# Designing a minibinder against glycine cleavage system H protein

The target is a bacterial glycine cleavage system H protein.

Target sequence: MSGLPENLAYTDSHAWLRKDDDGLVTLGVTEYGQSLLGDLVFIQFPEIGAHIDEGDTIVTLESVKSAWDVLAPVTMTIEAINEELVDQPERVNEDAFGEGWLVRVRVNEELDTLMDADAYKDFASE

Starting binder sequence: MREEVERAFRLARLIAEALIEKGKKKEAIKVFREAYKLARKYLSLEEQKELIREYFRPLLEKIAQ

This is the structural model for those sequences.
Amino acid sequence: MSGLPENLAYTDSHAWLRKDDDGLVTLGVTEYGQSLLGDLVFIQFPEIGAHIDEGDTIVTLESVKSAWDVLAPVTMTIEAINEELVDQPERVNEDAFGEGWLVRVRVNEELDTLMDADAYKDFASE
Amino acid sequence: MREEVERAFRLARLIAEALIEKGKKKEAIKVFREAYKLARKYLSLEEQKELIREYFRPLLEKIAQ
Repeated sequence: MSGLPENLAYTDSHAWLRKDDDGLVTLGVTEYGQSLLGDLVFIQFPEIGAHIDEGDTIVTLESVKSAWDVLAPVTMTIEAINEELVDQPERVNEDAFGEGWLVRVRVNEELDTLMDADAYKDFASE
Repeated sequence: MREEVERAFRLARLIAEALIEKGKKKEAIKVFREAYKLARKYLSLEEQKELIREYFRPLLEKIAQ
């Protein structure tokens, strides 16, 4: 799992979170997570404006193998979705940390209780 | 709109199944995505999951083999 960006927070559902300069948080799935999931067919996005409680599903990723729910590590509000993934969900497989981002969210909590890159590396290697 | 989306899913399933039998997996996936866009536009997330599970999941599993 080389290549984990150090400036991100990580979850045990294989999500990454990045605090952006505009105060929002960008969320996607890790390179490792997309490799386990396989080729994406659909992404089921939430409605913009949706309030999602901690532990509830943010997005569902439908691959040829299975469906995965990406879970909210903290309560959040959906501010934007990556509209390009409606027709090109394979960008998640191709560029998970970049163009494969899923949603932009607003949170009222700090992310410092989530895993850093080293903790996630240890978690995902188990 | 549920019935109209469901008819599109039935048609997509028939077309995709034929494409899968010919080894045209990428084309079959595109057929599923076009039908899915109608479901995304008109149906709730729960209804979308129901239709995907009923009409598409078995064929997606064949593609995964």

All structures and effects described here are computed predictions, and real binding may differ.

## Step 1: Lys49→Arg/Arg57→Thr

Relative to the starting binder, is the Lys49→Arg/Arg57→Thr variant predicted to bind more tightly or more loosely? Much more loosely, so the start remains the current lead.

Both mutations lie in the binder's third helix. Lys49 hydrogen-bonds to target Thr60 and forms a salt bridge with target Asp69, whereas Arg49 only grazes target Gln44. Arg57 pairs with target Glu62 and hydrogen-bonds to the neighboring loop, but the short threonine makes no lasting contact. Either loss could matter.

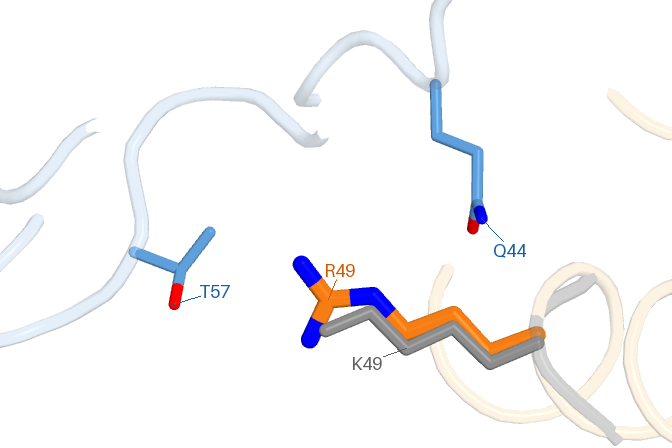
Lys49→Arg near target Gln44 and Thr57, with the old binder overlaid on the new pose, the old side chain gray, the new one orange and target residues blue. Each close-up shows one of several predicted models, with close polar atoms joined by dashes; the discussion ignores those that don't recur across predictions.

## Step 2: Tyr36→His/Leu60→Arg/Ala64→Phe

Is the Tyr36→His/Leu60→Arg/Ala64→Phe variant predicted to be the better binder? Yes, and it becomes the current lead.

Leu60, in the third helix, rests on target Val41. Arg60 instead forms a salt bridge with target Glu62 and lies along the target's Val64–Ser66 loop, where a long, positive side chain plausibly fits well. Phe64 offers target Val64 more nonpolar surface than alanine does. In the second helix, His36 keeps tyrosine's contact with target Phe42 but not with Gln44. No single mutation can be credited.

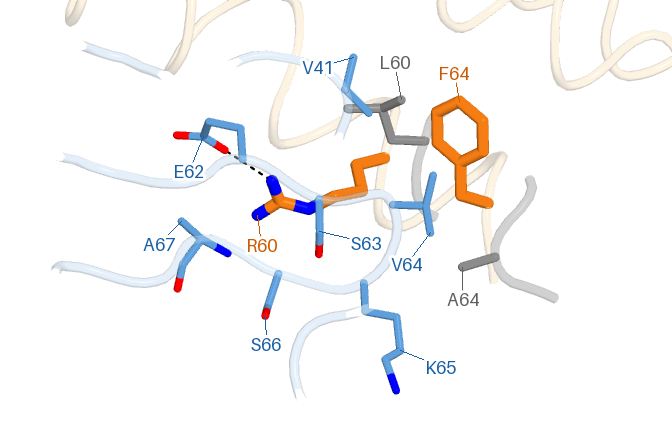
Leu60→Arg and Ala64→Phe beside target Val41 and Glu62–Ala67.

## Step 3: Arg33→Pro/Lys37→Pro/Leu45→Pro

How would binding shift if the current lead took on Arg33→Pro/Lys37→Pro/Leu45→Pro? It would likely weaken sharply, and the mutations are dropped.

No reliable complex emerges. In the lead's second helix, Arg33 and Lys37 pair with target Glu90 and Asp87, while Leu45 in the third touches target Pro46 and Glu47. Proline has no charge and cannot donate a backbone hydrogen bond, so it probably both removes the salt bridges and distorts the second helix.

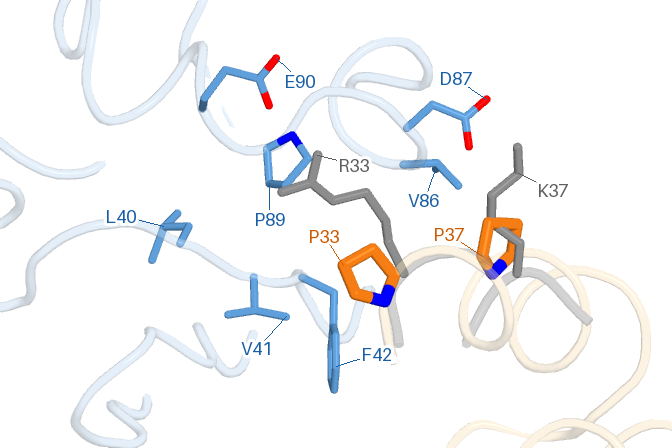
Arg33→Pro and Lys37→Pro near target Leu40, Val41, Asp87 and Glu90.

## Step 4: Phe32→Leu/Arg60→Tyr/Phe64→Val

Against the current lead, is Phe32→Leu/Arg60→Tyr/Phe64→Val expected to give a tighter or a looser binder? A far looser one, so the lead stands.

Tyr60 hydrogen-bonds to target Glu62 but cannot replace arginine's charge pairing, and it covers less of the loop. The binder's new Val64 still meets the target's Val64, and second-helix position 32 stays marginal. The lost salt bridge is a plausible cause, though not an isolated one.

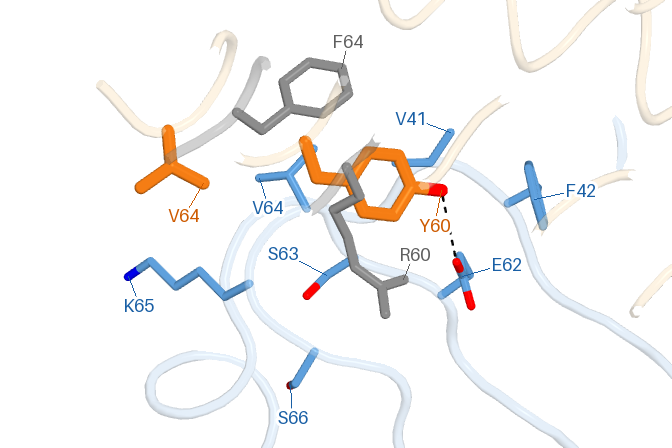
Arg60→Tyr and Phe64→Val beside target Val41, Phe42 and Glu62–Ser66.

## Step 5: Ile29→Val/Lys37→Asp/Phe56→Val

Does Ile29→Val/Lys37→Asp/Phe56→Val improve predicted binding? No, it is far worse, and the lead is unchanged.

Asp37 puts a negative charge beside target Asp87, turning attraction into likely repulsion. In the third helix, Phe56 spans the target's strand residues Val41, Phe42 and Glu62, but valine reaches only Phe42. Val29, in the second helix, keeps target Val64 and lets go of Val41.

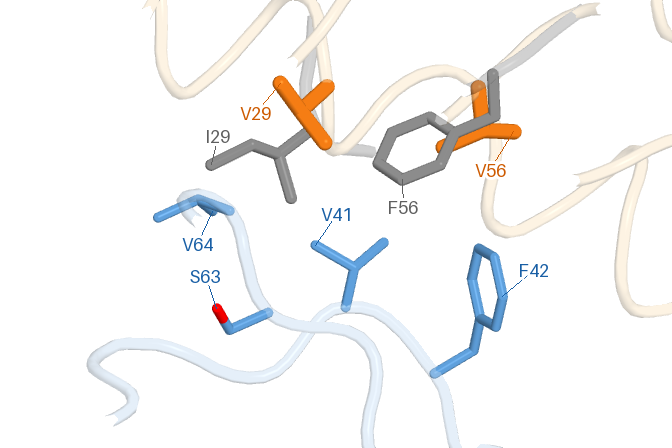
Ile29→Val and Phe56→Val near target Val41, Phe42 and Val64, with the old binder overlaid on the new pose.

## Step 6: Lys25→His/Lys37→Asn

What would Lys25→His/Lys37→Asn do to binding? It would probably weaken it, so neither mutation is kept.

Lys25, in the second helix, leans on target Val64, a contact histidine does not hold. Asn37 hydrogen-bonds to target Asp87 but gives up the salt bridge and the packing on Val86. A neutral partner may suit that aspartate less well than a positive one.

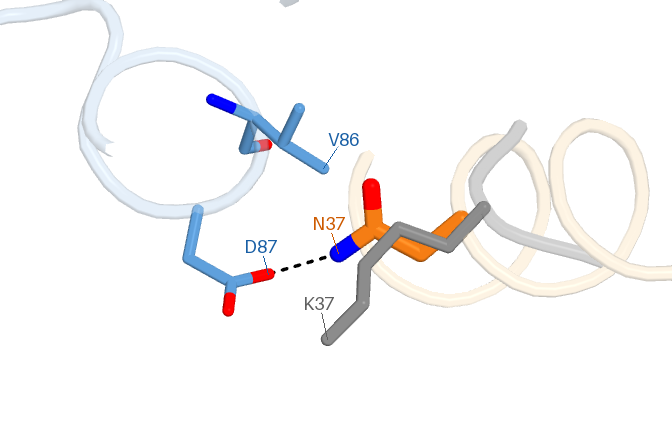
Lys37→Asn beside target Val86 and Asp87.

## Step 7: Arg33→Asn/Lys49→Leu/Arg60→Lys

Is the Arg33→Asn/Lys49→Leu/Arg60→Lys variant modelled as tighter or looser than the current lead? Much looser, and it is set aside.

Lys60 preserves the salt bridge to target Glu62, and position 49 only brushes target Gln44 before and after. Arg33 hydrogen-bonds to the backbone of target Leu40 and Val41 while pairing with Glu90. The shorter, neutral asparagine still bonds to backbone, at Val41 and Val86, but loses Glu90, making it the likeliest culprit.

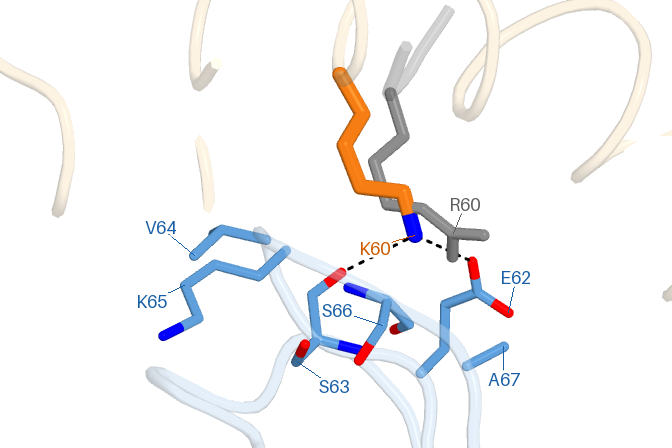
Arg60→Lys along target Glu62–Ala67.

## Step 8: Ile29→Val/Leu45→Lys/Phe56→Gln

Is Ile29→Val/Leu45→Lys/Phe56→Gln predicted to make the better binder? No, a far worse one, so the lead stays.

The variant cannot be placed on the target with confidence. In the lead, Ile29 and Phe56 cover the target's nonpolar Val41, and Leu45 rests on its Pro46. Making two of these binder residues polar plausibly undermines that packing.

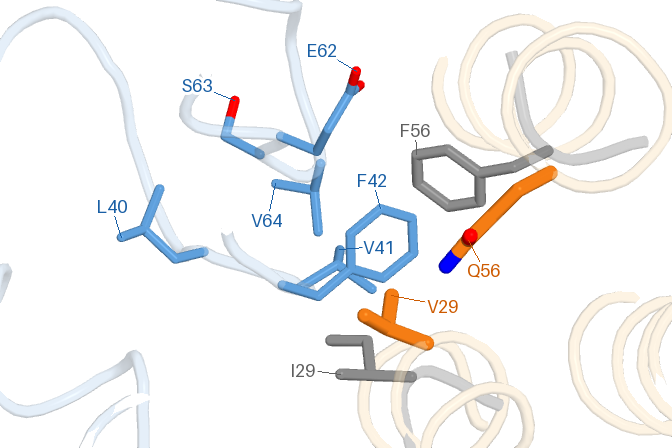
Phe56→Gln and Ile29→Val near target Val41, Phe42 and Val64, with the variant overlaid on the earlier pose.

## Step 9: Phe56→Met/Arg60→Met

How would binding change with Phe56→Met/Arg60→Met? It would likely fall steeply, and the pair is discarded.

Met56 still touches target Val41 and Phe42, but no longer Glu62. Met60 retains only target Val64. Methionine is long yet uncharged, so the result suggests that length alone is not enough at position 60, though the missing ring at 56 may also contribute.

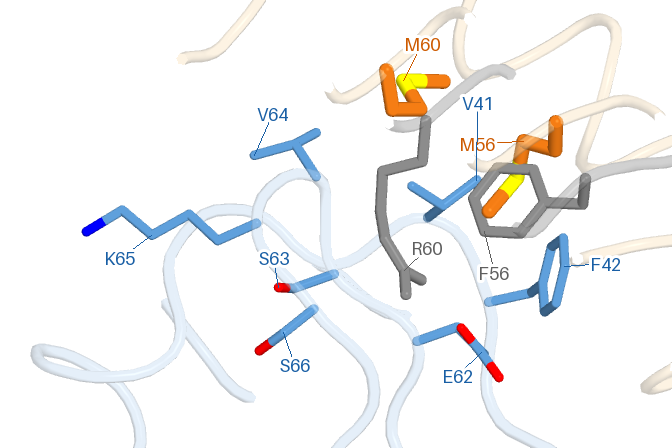
Arg60→Met and Phe56→Met beside target Val41, Phe42 and Glu62–Ser66.

## Step 10: Ile29→Leu/Arg57→Val

Should Ile29→Leu/Arg57→Val tighten or loosen predicted binding? It should loosen it greatly, leaving the lead in place.

Leu29 holds target Val41 but loses Val64. Val57 hardly reaches target Glu62, with which Arg57 forms a salt bridge. As in step 1, removing this arginine accompanies a large decline, suggesting that the glutamate favors a positive partner here as well as at 60.

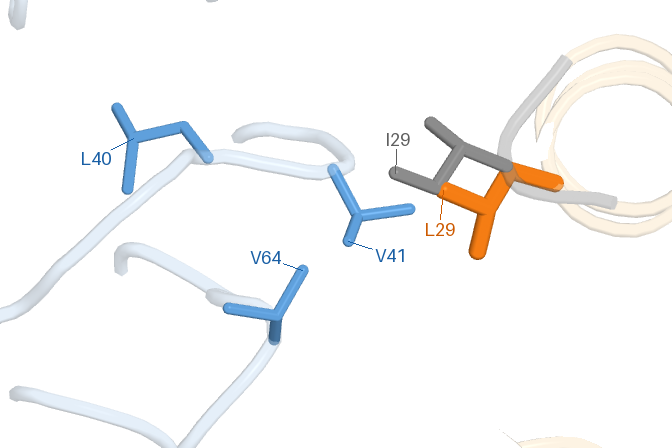
Ile29→Leu near target Leu40, Val41 and Val64.

## Step 11: His36→Phe/Arg40→Val

Does the His36→Phe/Arg40→Val variant come out ahead in the prediction? No, it falls far behind and is not kept.

Phe36 sits on target Phe42 as histidine does. Arg40, in the second helix, pairs with Glu83 on a target helix and lies against Val86. Valine loses the salt bridge and scarcely touches Val86, which seems the more likely source of harm.

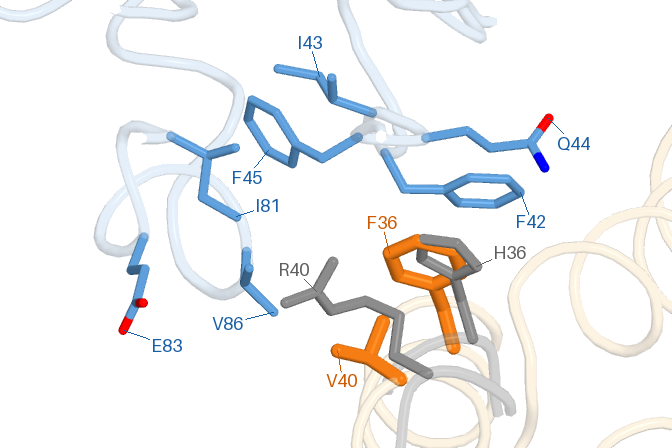
His36→Phe and Arg40→Val near target Phe42, Gln44, Glu83 and Val86.

## Step 12: Ile52→Leu/Arg60→Glu

What happens to binding if the current lead takes on Ile52→Leu/Arg60→Glu? It is expected to weaken greatly, so the lead holds.

No dependable binding arrangement is found. Third-helix Ile52 rests on target Phe42 and Gln44, and leucine is a modest change of shape. Glu60 reverses the charge facing target Glu62, so repulsion is the more natural explanation.

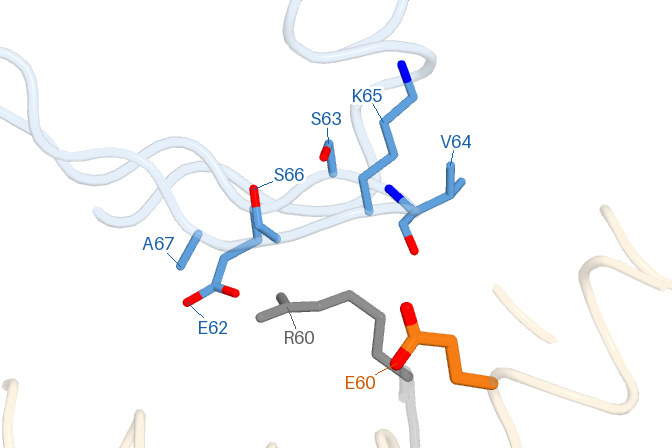
Arg60→Glu along target Glu62–Ala67.

## Step 13: Arg33→Thr/Phe64→His

Compared with the current lead, is Arg33→Thr/Phe64→His a tighter or a looser predicted binder? Far looser, and it goes no further.

Thr33 keeps contact with target Val41 and Pro89 but loses the Leu40 hydrogen bond and the Glu90 salt bridge, echoing asparagine in step 7. His64 still meets target Val64 and adds Lys65, though its more polar ring may suit the valine less well.

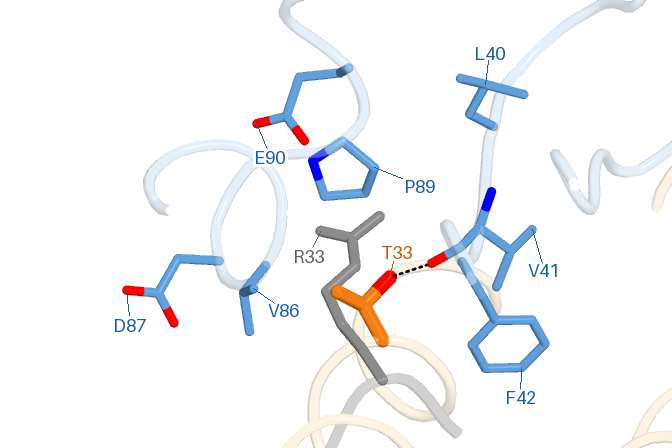
Arg33→Thr near target Leu40, Val41, Pro89 and Glu90.

## Step 14: Phe56→Val/Arg60→Lys/Phe64→Leu

Is the Phe56→Val/Arg60→Lys/Phe64→Leu variant the better binder in the model? No, it is predicted worse, and the lead is retained.

Val56 again reaches only target Phe42. Lys60 keeps the salt bridge to target Glu62, and Leu64 lies against target Val64 and Lys65. The decline is milder than in steps 5 and 7, which share Val56 and Lys60 respectively, hinting that their other mutations add to the damage.

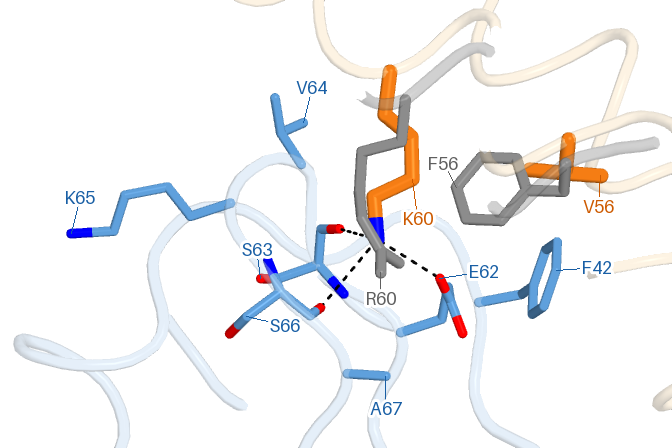
Arg60→Lys and Phe56→Val beside target Phe42 and Glu62–Ala67.

## Step 15: Ile29→Tyr/Lys49→Glu/Arg57→Glu

How would binding respond to Ile29→Tyr/Lys49→Glu/Arg57→Glu? It would probably weaken severely, so none of these is carried forward.

The complex has no trustworthy predicted geometry. Glu57 would face target Glu62 in place of a salt bridge, and Glu49 adds negative charge near an acidic target. Tyrosine may also be too bulky where Ile29 meets target Val41 and Val64.

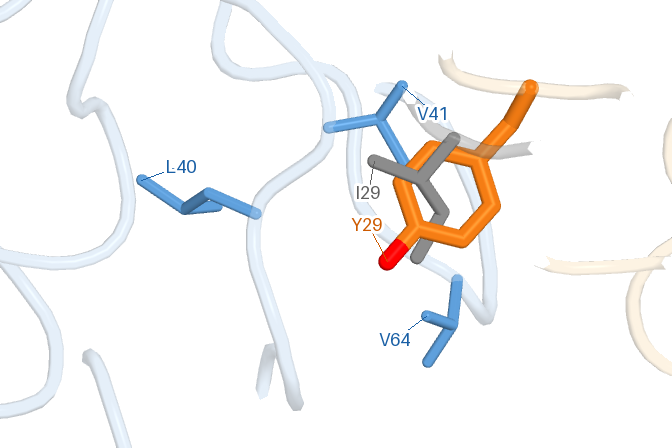
Ile29→Tyr near target Leu40, Val41 and Val64.

## Step 16: Arg40→Gln/Phe56→Met

Is Arg40→Gln/Phe56→Met expected to bind more tightly or more loosely than the current lead? Much more loosely, and the lead carries on.

The variant finds no convincing position on the target. Neutral Gln40 cannot form arginine's salt bridge with target Glu83, and flexible Met56 replaces the flat ring lying on target Val41 and Phe42. Their effects cannot be separated.

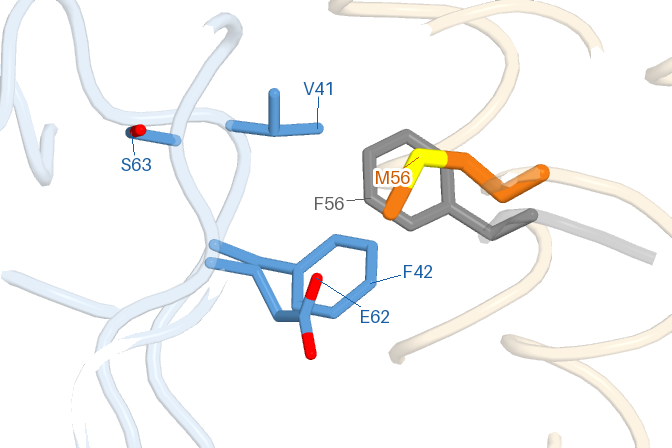
Phe56→Met beside target Val41, Phe42, Glu62 and Ser63.

## Step 17: Ile29→Val/Phe32→Trp

Is the Ile29→Val/Phe32→Trp variant predicted to be the better binder? Yes, and it takes over as the current lead.

Val29 keeps target Val41 but loses Val64, and Trp32 only skims target Val41 and Phe42, like phenylalanine before it. These contacts do not explain the gain. Binder Arg60, however, adds hydrogen bonds to the backbone of target Ser63 and Ser66, perhaps because the helices settle differently. Those bonds also appear in step 11, so they are no guarantee of improvement.

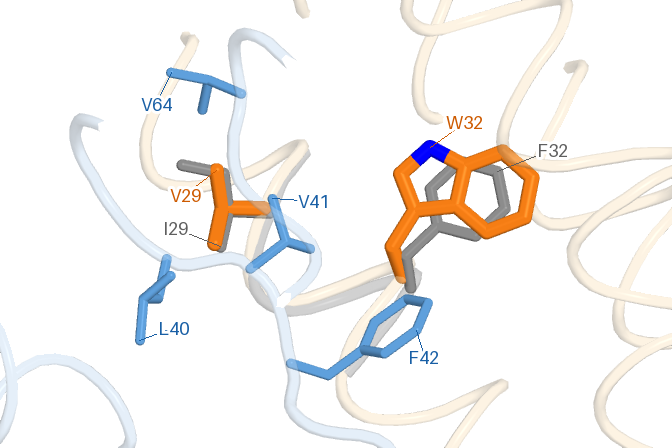
Ile29→Val and Phe32→Trp near target Leu40, Val41, Phe42 and Val64.

## Step 18: Trp32→Glu/Phe56→Met

How would binding shift with Trp32→Glu/Phe56→Met? It would likely weaken a great deal, so the lead from step 17 stays.

No credible complex is predicted. Glu32 puts a charge where tryptophan borders the nonpolar target Val41 and Phe42, and might also disturb the binder's own packing. Met56 again removes the ring covering that patch.

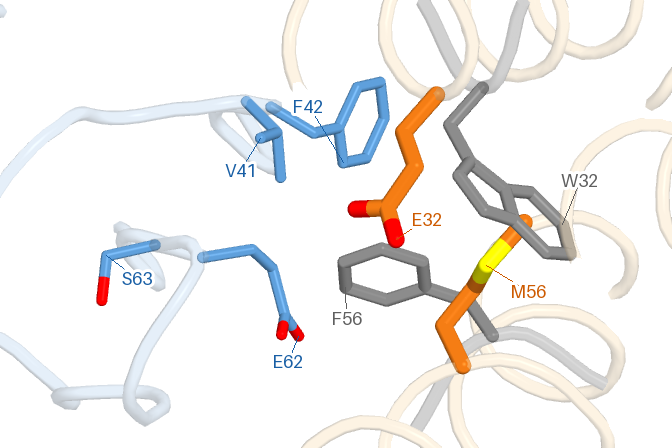
Phe56→Met and Trp32→Glu beside target Val41, Phe42 and Glu62.

## Step 19: His36→Tyr/Arg60→Asp

Relative to the current lead, is His36→Tyr/Arg60→Asp predicted to be tighter or looser? Far looser, and it is not adopted.

The variant's placement is uncertain. Tyrosine at 36 contacts target Phe42 in the starting binder, so suspicion falls mainly on Asp60. It is too short to follow the target loop as arginine does and, like glutamate in step 12, would be expected to repel target Glu62.

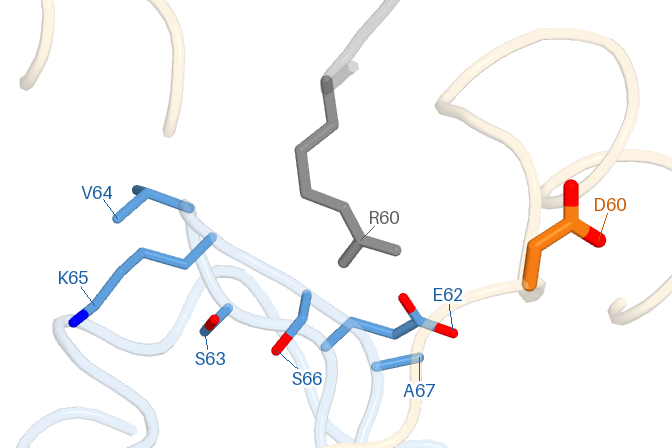
Arg60→Asp along target Glu62–Ala67, with the variant overlaid on the earlier pose.

## What this target wants from a binder

The best design overall comes from step 17 and carries Ile29→Val/Phe32→Trp/Tyr36→His/Leu60→Arg/Ala64→Phe. It is predicted to bind far better than the start, with a confidently modelled interface.

Final binder sequence: MREEVERAFRLARLIAEALIEKGKKKEAVKVWREAHKLARKYLSLEEQKELIREYFRPLREKIFQ

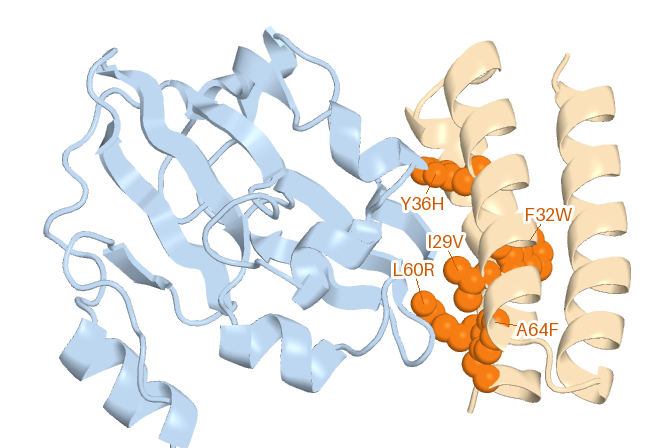
The whole final complex, with the target pale blue, the binder pale orange and side chains that differ from the start as orange spheres.

The predictions favor long, positive side chains facing the target's acidic residues. Binder Arg33 pairs with target Glu90, Lys37 with Asp87, Arg40 with Glu83, and both Arg57 and Arg60 with Glu62. Arg33 and Arg60 also hydrogen-bond to the target backbone.

They also favor nonpolar and ring-shaped side chains over the target's Val41, Phe42 and Val64. Binder Phe56 is central, supported by Val29, His36 and Ile52, with Phe64 on the target loop. The best design also has a large aromatic at position 32, although it makes little direct contact.

The predictions disfavor acidic or neutral replacements for those positive residues, prolines within the helices, and smaller or polar substitutes for Phe56. Because every step combines mutations, these preferences are inferences from patterns rather than proven effects of single residues.